# Editing a minibinder against a GrdX family protein

A tryptophan in a loop is the landmark of this site on a GrdX family protein from Bacillota. Beside it runs a helix bearing isoleucines, a phenylalanine and several serines.

Target: MYGEFFILSNNPAIIANYNKVEAVNGDLLAVLNTARDYIHLGHKLLTHPLVGSVKPNETPYKSVIVCKEITGLDHESLSVIEGSLKVAKKMLEERPLPEWNERIKQDFQVIDQSLLDSALKSLSVY

Starting binder: MSKREEKKELYLKIPFDHFFTALGALFNIANSDEITEEQRERMKEEIDDFIETQAEELEELLKELQ

Structure prediction before any mutation:
Amino acid sequence: MYGEFFILSNNPAIIANYNKVEAVNGDLLAVLNTARDYIHLGHKLLTHPLVGSVKPNETPYKSVIVCKEITGLDHESLSVIEGSLKVAKKMLEERPLPEWNERIKQDFQVIDQSLLDSALKSLSVY
Amino acid sequence: MSKREEKKELYLKIPFDHFFTALGALFNIANSDEITEEQRERMKEEIDDFIETQAEELEELLKELQ
């Protein structure tokens, strides 16, 4: 069982319906930058921001889980978040996020929620 | 791979319900009348990539069951 954690998310469905959520006001890159800030404060990244998810230039939403305990600068977490930011920025430069309407955005919210639920379940097994 | 090796080999620890929920929403987007043909082609590419990534994860789990 993992220790205490919290969720960084810009997804309205997560913000409205989940406990332990820090709402990020902004786009997907804002979520990743916020995660990087927490990593520098000593929080460990518990999920990979991009692996197994929808590409950052297709979905407007991102949810990331970090450890609540401050244990010092975790170099693996830092490497992962910096790589994720680099990839996300490159992909958004190559092909910008489509102008999705609100109905389509709701489908992306469901996708992000499903991936978060999968990650939460994976954490509880260990 | 300690005490759970044999149970791990008997159970696939893939959250299929969450995978299919996400995949279903991706298909809903790709079949929507509210997107352009360019957006539809992007979503078809995304669906292909999403499935491929999950298939790779499944293959890794199957190797651990050997």

The binder's first helix lay along that target helix, while its second faced the target's W100 and nearby charged loops. All structures and outcomes here were computed from models of the interface, not measured. Each candidate was made from and compared with the best design so far, called the reference.

## R4V+R42Q

R4 had no steady contact, whereas R42 formed a salt bridge with target E58 and hydrogen-bonded to the N57 and P96 backbones. The R4V+R42Q form was predicted to perform on a par with the reference and was set aside. Q42 only touched target R95, suggesting that arginine's polar network was dispensable.

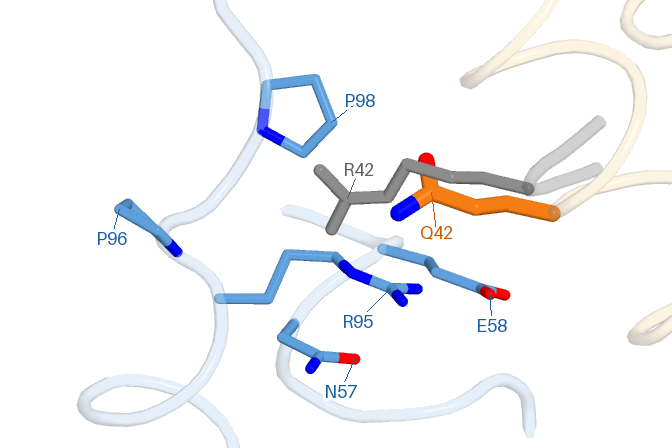
R42Q, with the old side chain gray, the new one orange, and target N57, E58, R95, P96 and P98 blue. The close-ups each come from a single predicted structure, whose polar contacts are dashed; only those that persist from model to model count as bonds in the text.

## Y11L+K44F

Neither Y11 in the first helix nor K44 in the second steadily touched the target. This variant's predicted binding far outperformed the reference, and both edits were kept. L11 settled against target V125 and Y126, and binder K7 reached V125, while F44 made no steady contact. The added hydrophobic packing may have helped, but neither edit was tested alone.

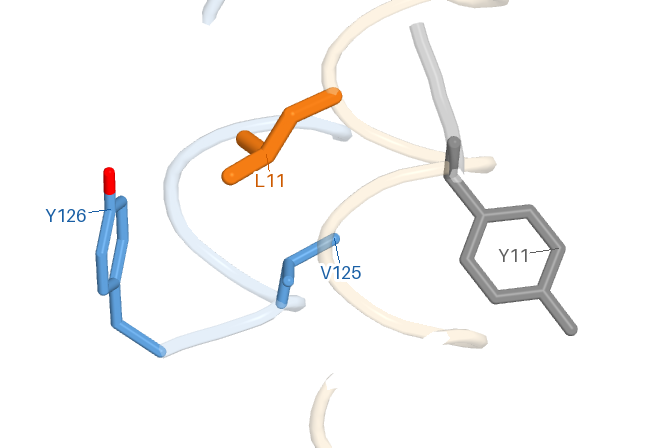
Y11L beside target V125 and Y126, with the old binder overlaid on the new pose.

## L10E+E38D

L10 rested on target V125, while E38 had no steady partner. For predicted binding, L10E+E38D was detrimental. D38 gained a salt bridge with target R95, but binder positions 7, 10 and 11 all lost V125. A carboxylate probably suited that nonpolar patch poorly.

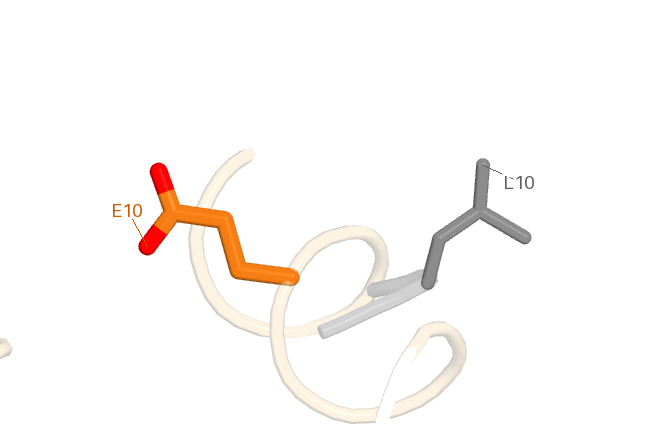
L10E, with the old binder overlaid on the new pose.

## L10E+G24S

L10, on target V125, was replaced again, now alongside the noncontacting G24. I'd call this pair a loser for predicted binding. Neither new residue engaged the target, and the same contacts with its V125 and Y126 vanished, pointing to L10E as the likely cause.

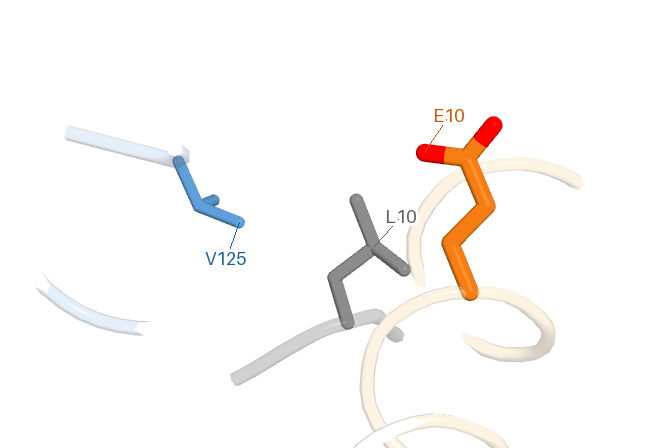
L10E beside target V125.

## E37P+M43A

In the second helix, E37 had no steady contact, while M43 nestled against target E58, W100 and F108. This form performed far worse than the reference in the prediction. Neither replacement held a contact. Alanine probably left a gap beside the aromatic rings, though proline may also have disturbed the helix.

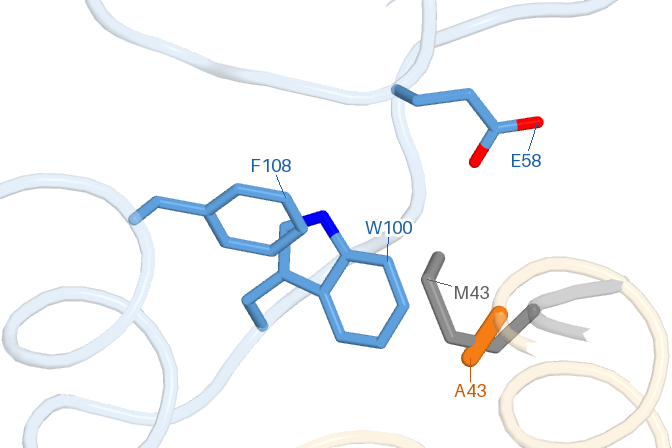
M43A beside target E58, W100 and F108.

## P15F+F20I

P15 only grazed target S118, and F20 had no steady partner. The variant's modelled binding outperformed the reference, so both edits were carried forward. Neither new side chain steadily touched the target, although binder N28 gained packing against target D107. The contacts explain little, but removing proline may have regularized the first helix.

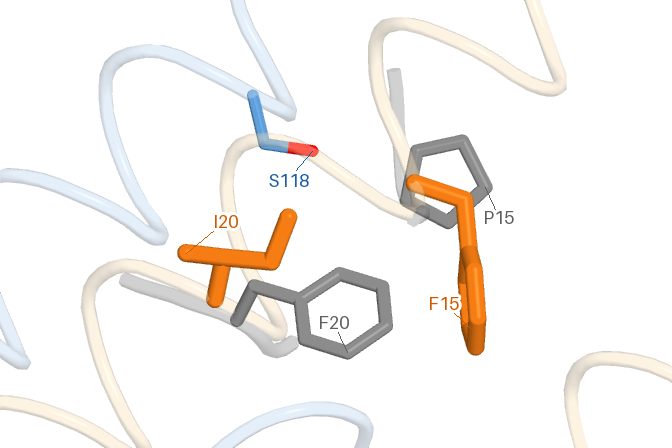
P15F and F20I, with target S118.

## L11P+I14Q

L11 touched target S122, V125 and Y126, and I14 lay against S118 and K121. As far as predicted binding went, the pair was detrimental. P11 lost its contacts and Q14 kept only target K121. Proline plausibly both removed packing surface and distorted the helix.

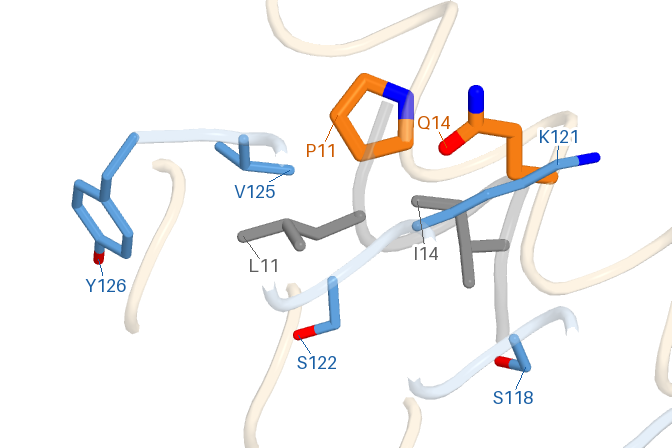
L11P and I14Q beside target S118, K121, S122, V125 and Y126.

## Q54Y+E57I

Late in the second helix, Q54 brushed target G52 and E57 leaned on V51. I'd count this candidate a predicted loss. Y54 found no partner, I57 merely skimmed target G52, and binder H18 rearranged its hydrogen bonds. The larger or greasier side chains apparently found no pocket on this loop.

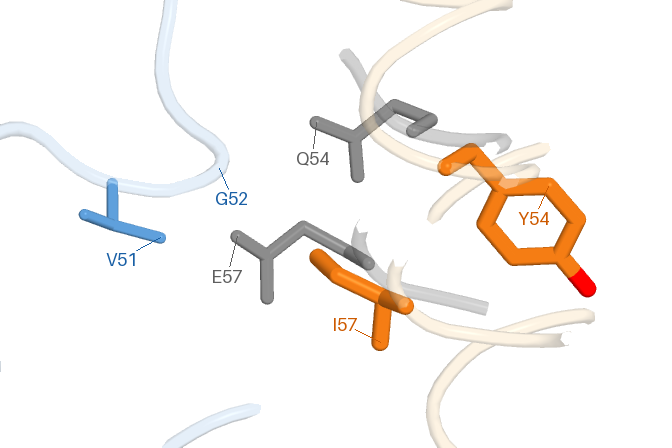
Q54Y and E57I beside target V51 and G52.

## L11Y+E45R

L11 covered target S122, V125 and Y126, while E45 paired with target R95. This form was predicted to match the reference, which stayed. Y11 retained S122 and V125, so leucine itself seemed unnecessary for the earlier gain. R45 made no steady contact, but binder E38 took over the salt bridge, perhaps compensating.

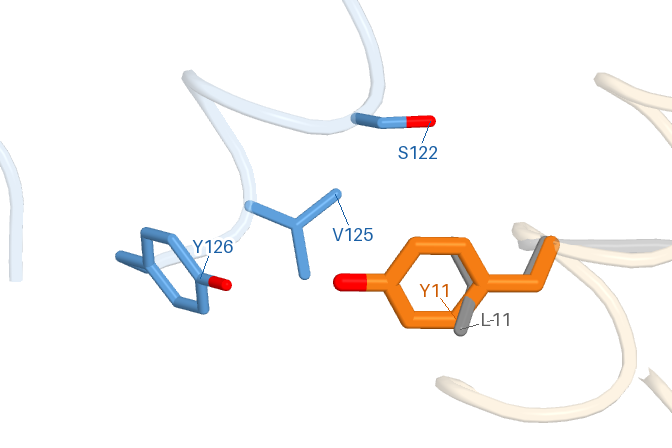
L11Y beside target S122, V125 and Y126.

## Q39I+F50R

Q39 sat against target W100, and F50 against S53. The variant's computed binding underperformed the reference. I39 kept W100, and R50 hydrogen-bonded to the target's G52 backbone, which binder H18 released. Arginine may have displaced the histidine there.

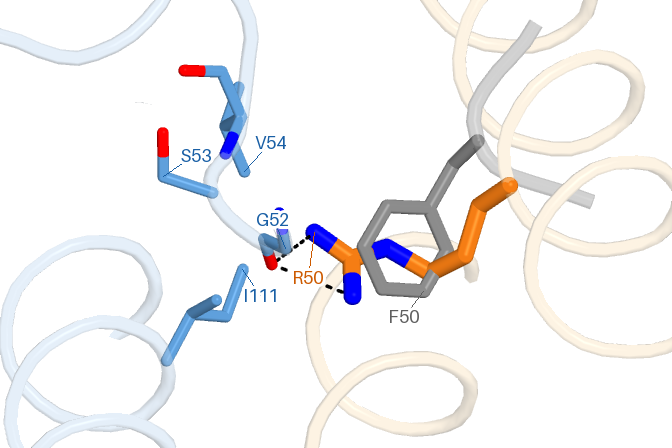
F50R beside target G52, S53, V54 and I111.

## T21I+E46M

T21 touched target S114, while E46 contacted V54 and E58 and formed a salt bridge with K55. For modelled binding, the pair was neutral and was not kept. I21 retained S114, and M46 lay against target V54, E58 and F108. Nonpolar packing and less repulsion from E58 may have offset the lost bridge.

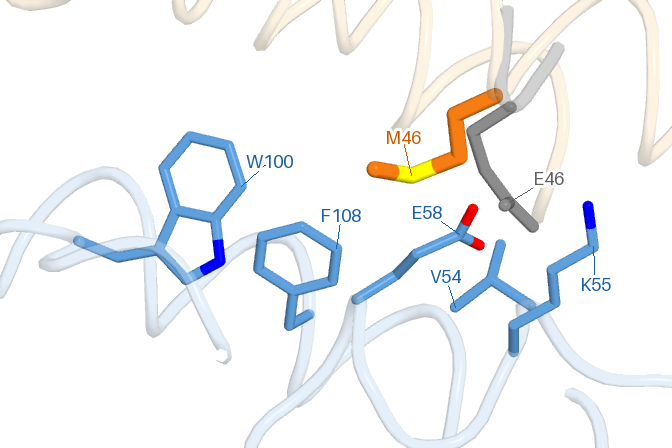
E46M beside target V54, K55, E58, W100 and F108.

## I29V+F50L

I29 fitted against target I104, D107 and F108, while F50 touched S53. I'd call this a heavy loser for predicted binding. V29 kept the same partners, L50 only grazed target G52, and binder H18 shifted toward target D117 and K121. Smaller side chains probably loosened the fit, though their shares cannot be separated.

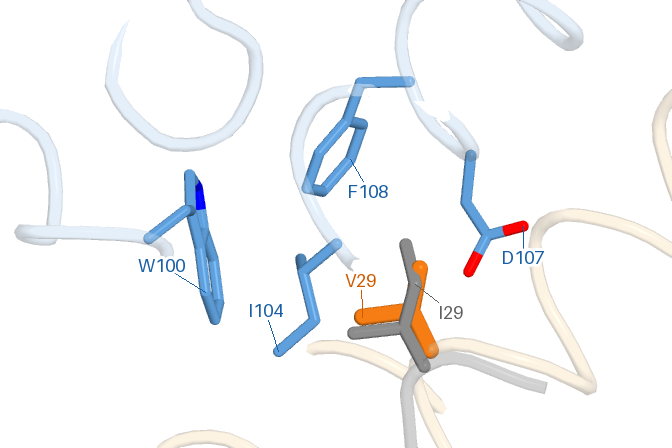
I29V beside target W100, I104, D107 and F108.

## I14F+L26A

I14 contacted target S118 and K121, and L26 spanned V54 and I111. This form was predicted to perform far worse than the reference. F14 kept only K121, and A26 scarcely reached I111. A hydrophobic gap at position 26 is plausible, as is an awkward fit for the new ring.

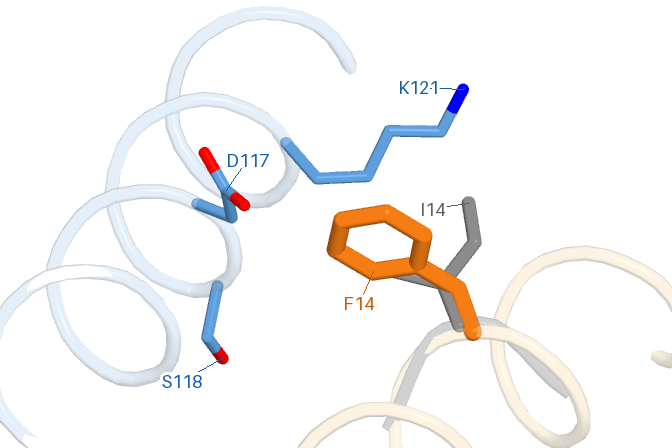
I14F beside target D117, S118 and K121, with the old binder overlaid on the new pose.

## L11F+Q39E

L11 lay on target S122, V125 and Y126, and Q39 on W100. The variant's expected binding paralleled the reference, which was retained. F11 held S122 and V125, and E39 still met W100. Both positions seemed tolerant of side chains that preserved most of the packing.

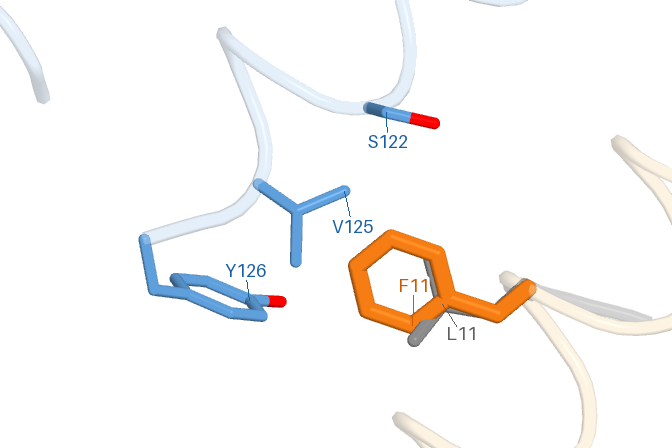
L11F beside target S122, V125 and Y126.

## L11G+E45P

L11 occupied the patch around target V125, and E45 bridged to target R95. In the prediction, these edits were detrimental to binding. Neither replacement kept a contact. Glycine and proline also tend to destabilize helices, which may have compounded the loss.

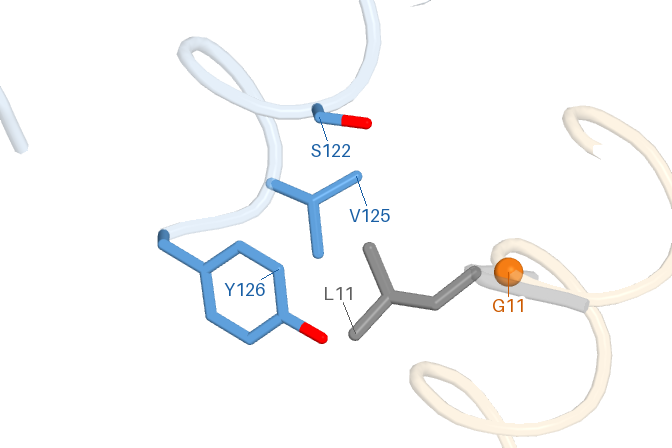
L11G beside target S122, V125 and Y126.

## Q39I+E57H

Q39 touched target W100, and E57 touched V51. I'd call the pair neutral for predicted binding, and it was dropped. I39 added target P98, while H57 moved to G52. Binder H18 changed hydrogen-bond partners here too, so that shift alone seems insufficient to explain the earlier losses.

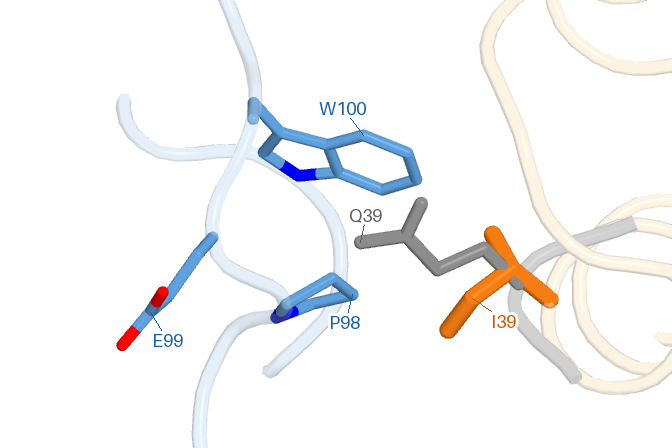
Q39I beside target P98, E99 and W100.

## R42N+M43F

R42 bonded to target N57, E58 and P96, while M43 met E58, W100 and F108. This form performed worse than the reference in the model. N42 barely reached the target, and F43 kept only F108. Since glutamine had been tolerated at position 42, the likelier culprit was a rigid ring replacing flexible methionine.

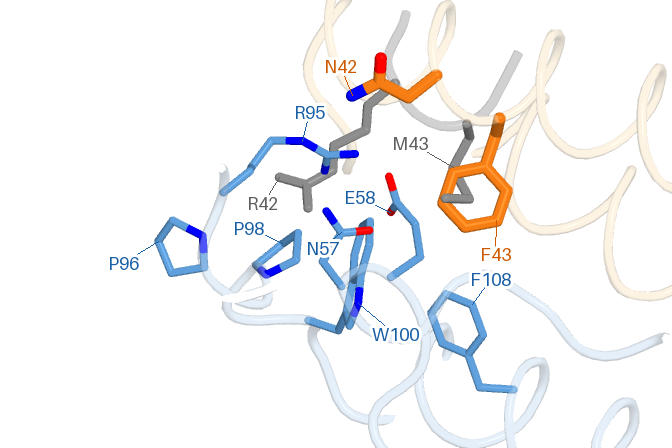
R42N and M43F beside target residues including E58, R95, W100 and F108.

## I14A+E46D

I14 rested on target S118 and K121, and E46 on V54, K55 and E58. The variant's predicted binding was level with the reference, which stood. A14 kept both partners and added a backbone hydrogen bond to S118, while D46 preserved the K55 salt bridge. Shorter side chains apparently sufficed.

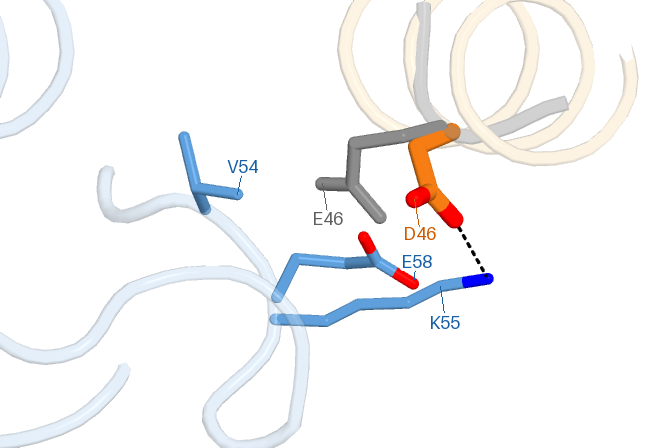
E46D beside target V54, K55 and E58.

## What this target wants from a binder

The best design carried Y11L+P15F+F20I+K44F. It was predicted to bind far better than the start, with a confidently modelled interface.

Final binder: MSKREEKKELLLKIFFDHFITALGALFNIANSDEITEEQRERMFEEIDDFIETQAEELEELLKELQ

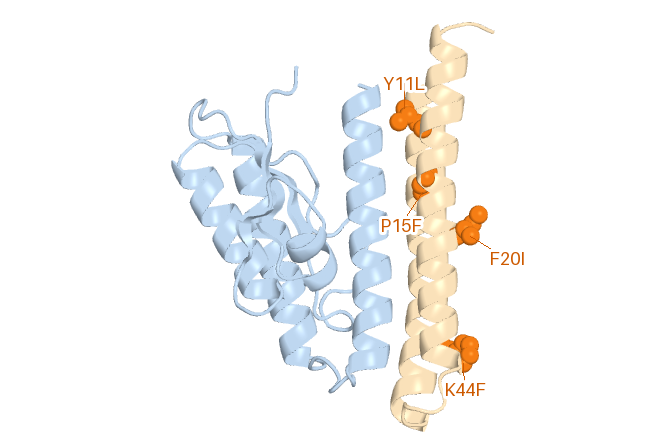
The final complex, with the target pale blue, the binder pale orange and the changed side chains as orange spheres.

Because edits came in pairs, these preferences are inferences. The predictions favor a well-filled hydrophobic center, with binder M43 against target W100 and F108, binder L26 and I29 against target V54, I104, F108 and I111, and binder F50 beside target S53. They also favor leucine at binder position 10 and a sizeable residue at 11, whether leucine, phenylalanine or tyrosine, to cover target V125.

Binder positions 14, 39, 42, 45 and 46 accepted some substitutions, and individual salt bridges appeared replaceable. The predictions argue against shrinking the central side chains, placing a ring at 43, putting charge at 10 or 50, and introducing proline or glycine into the binder's helices.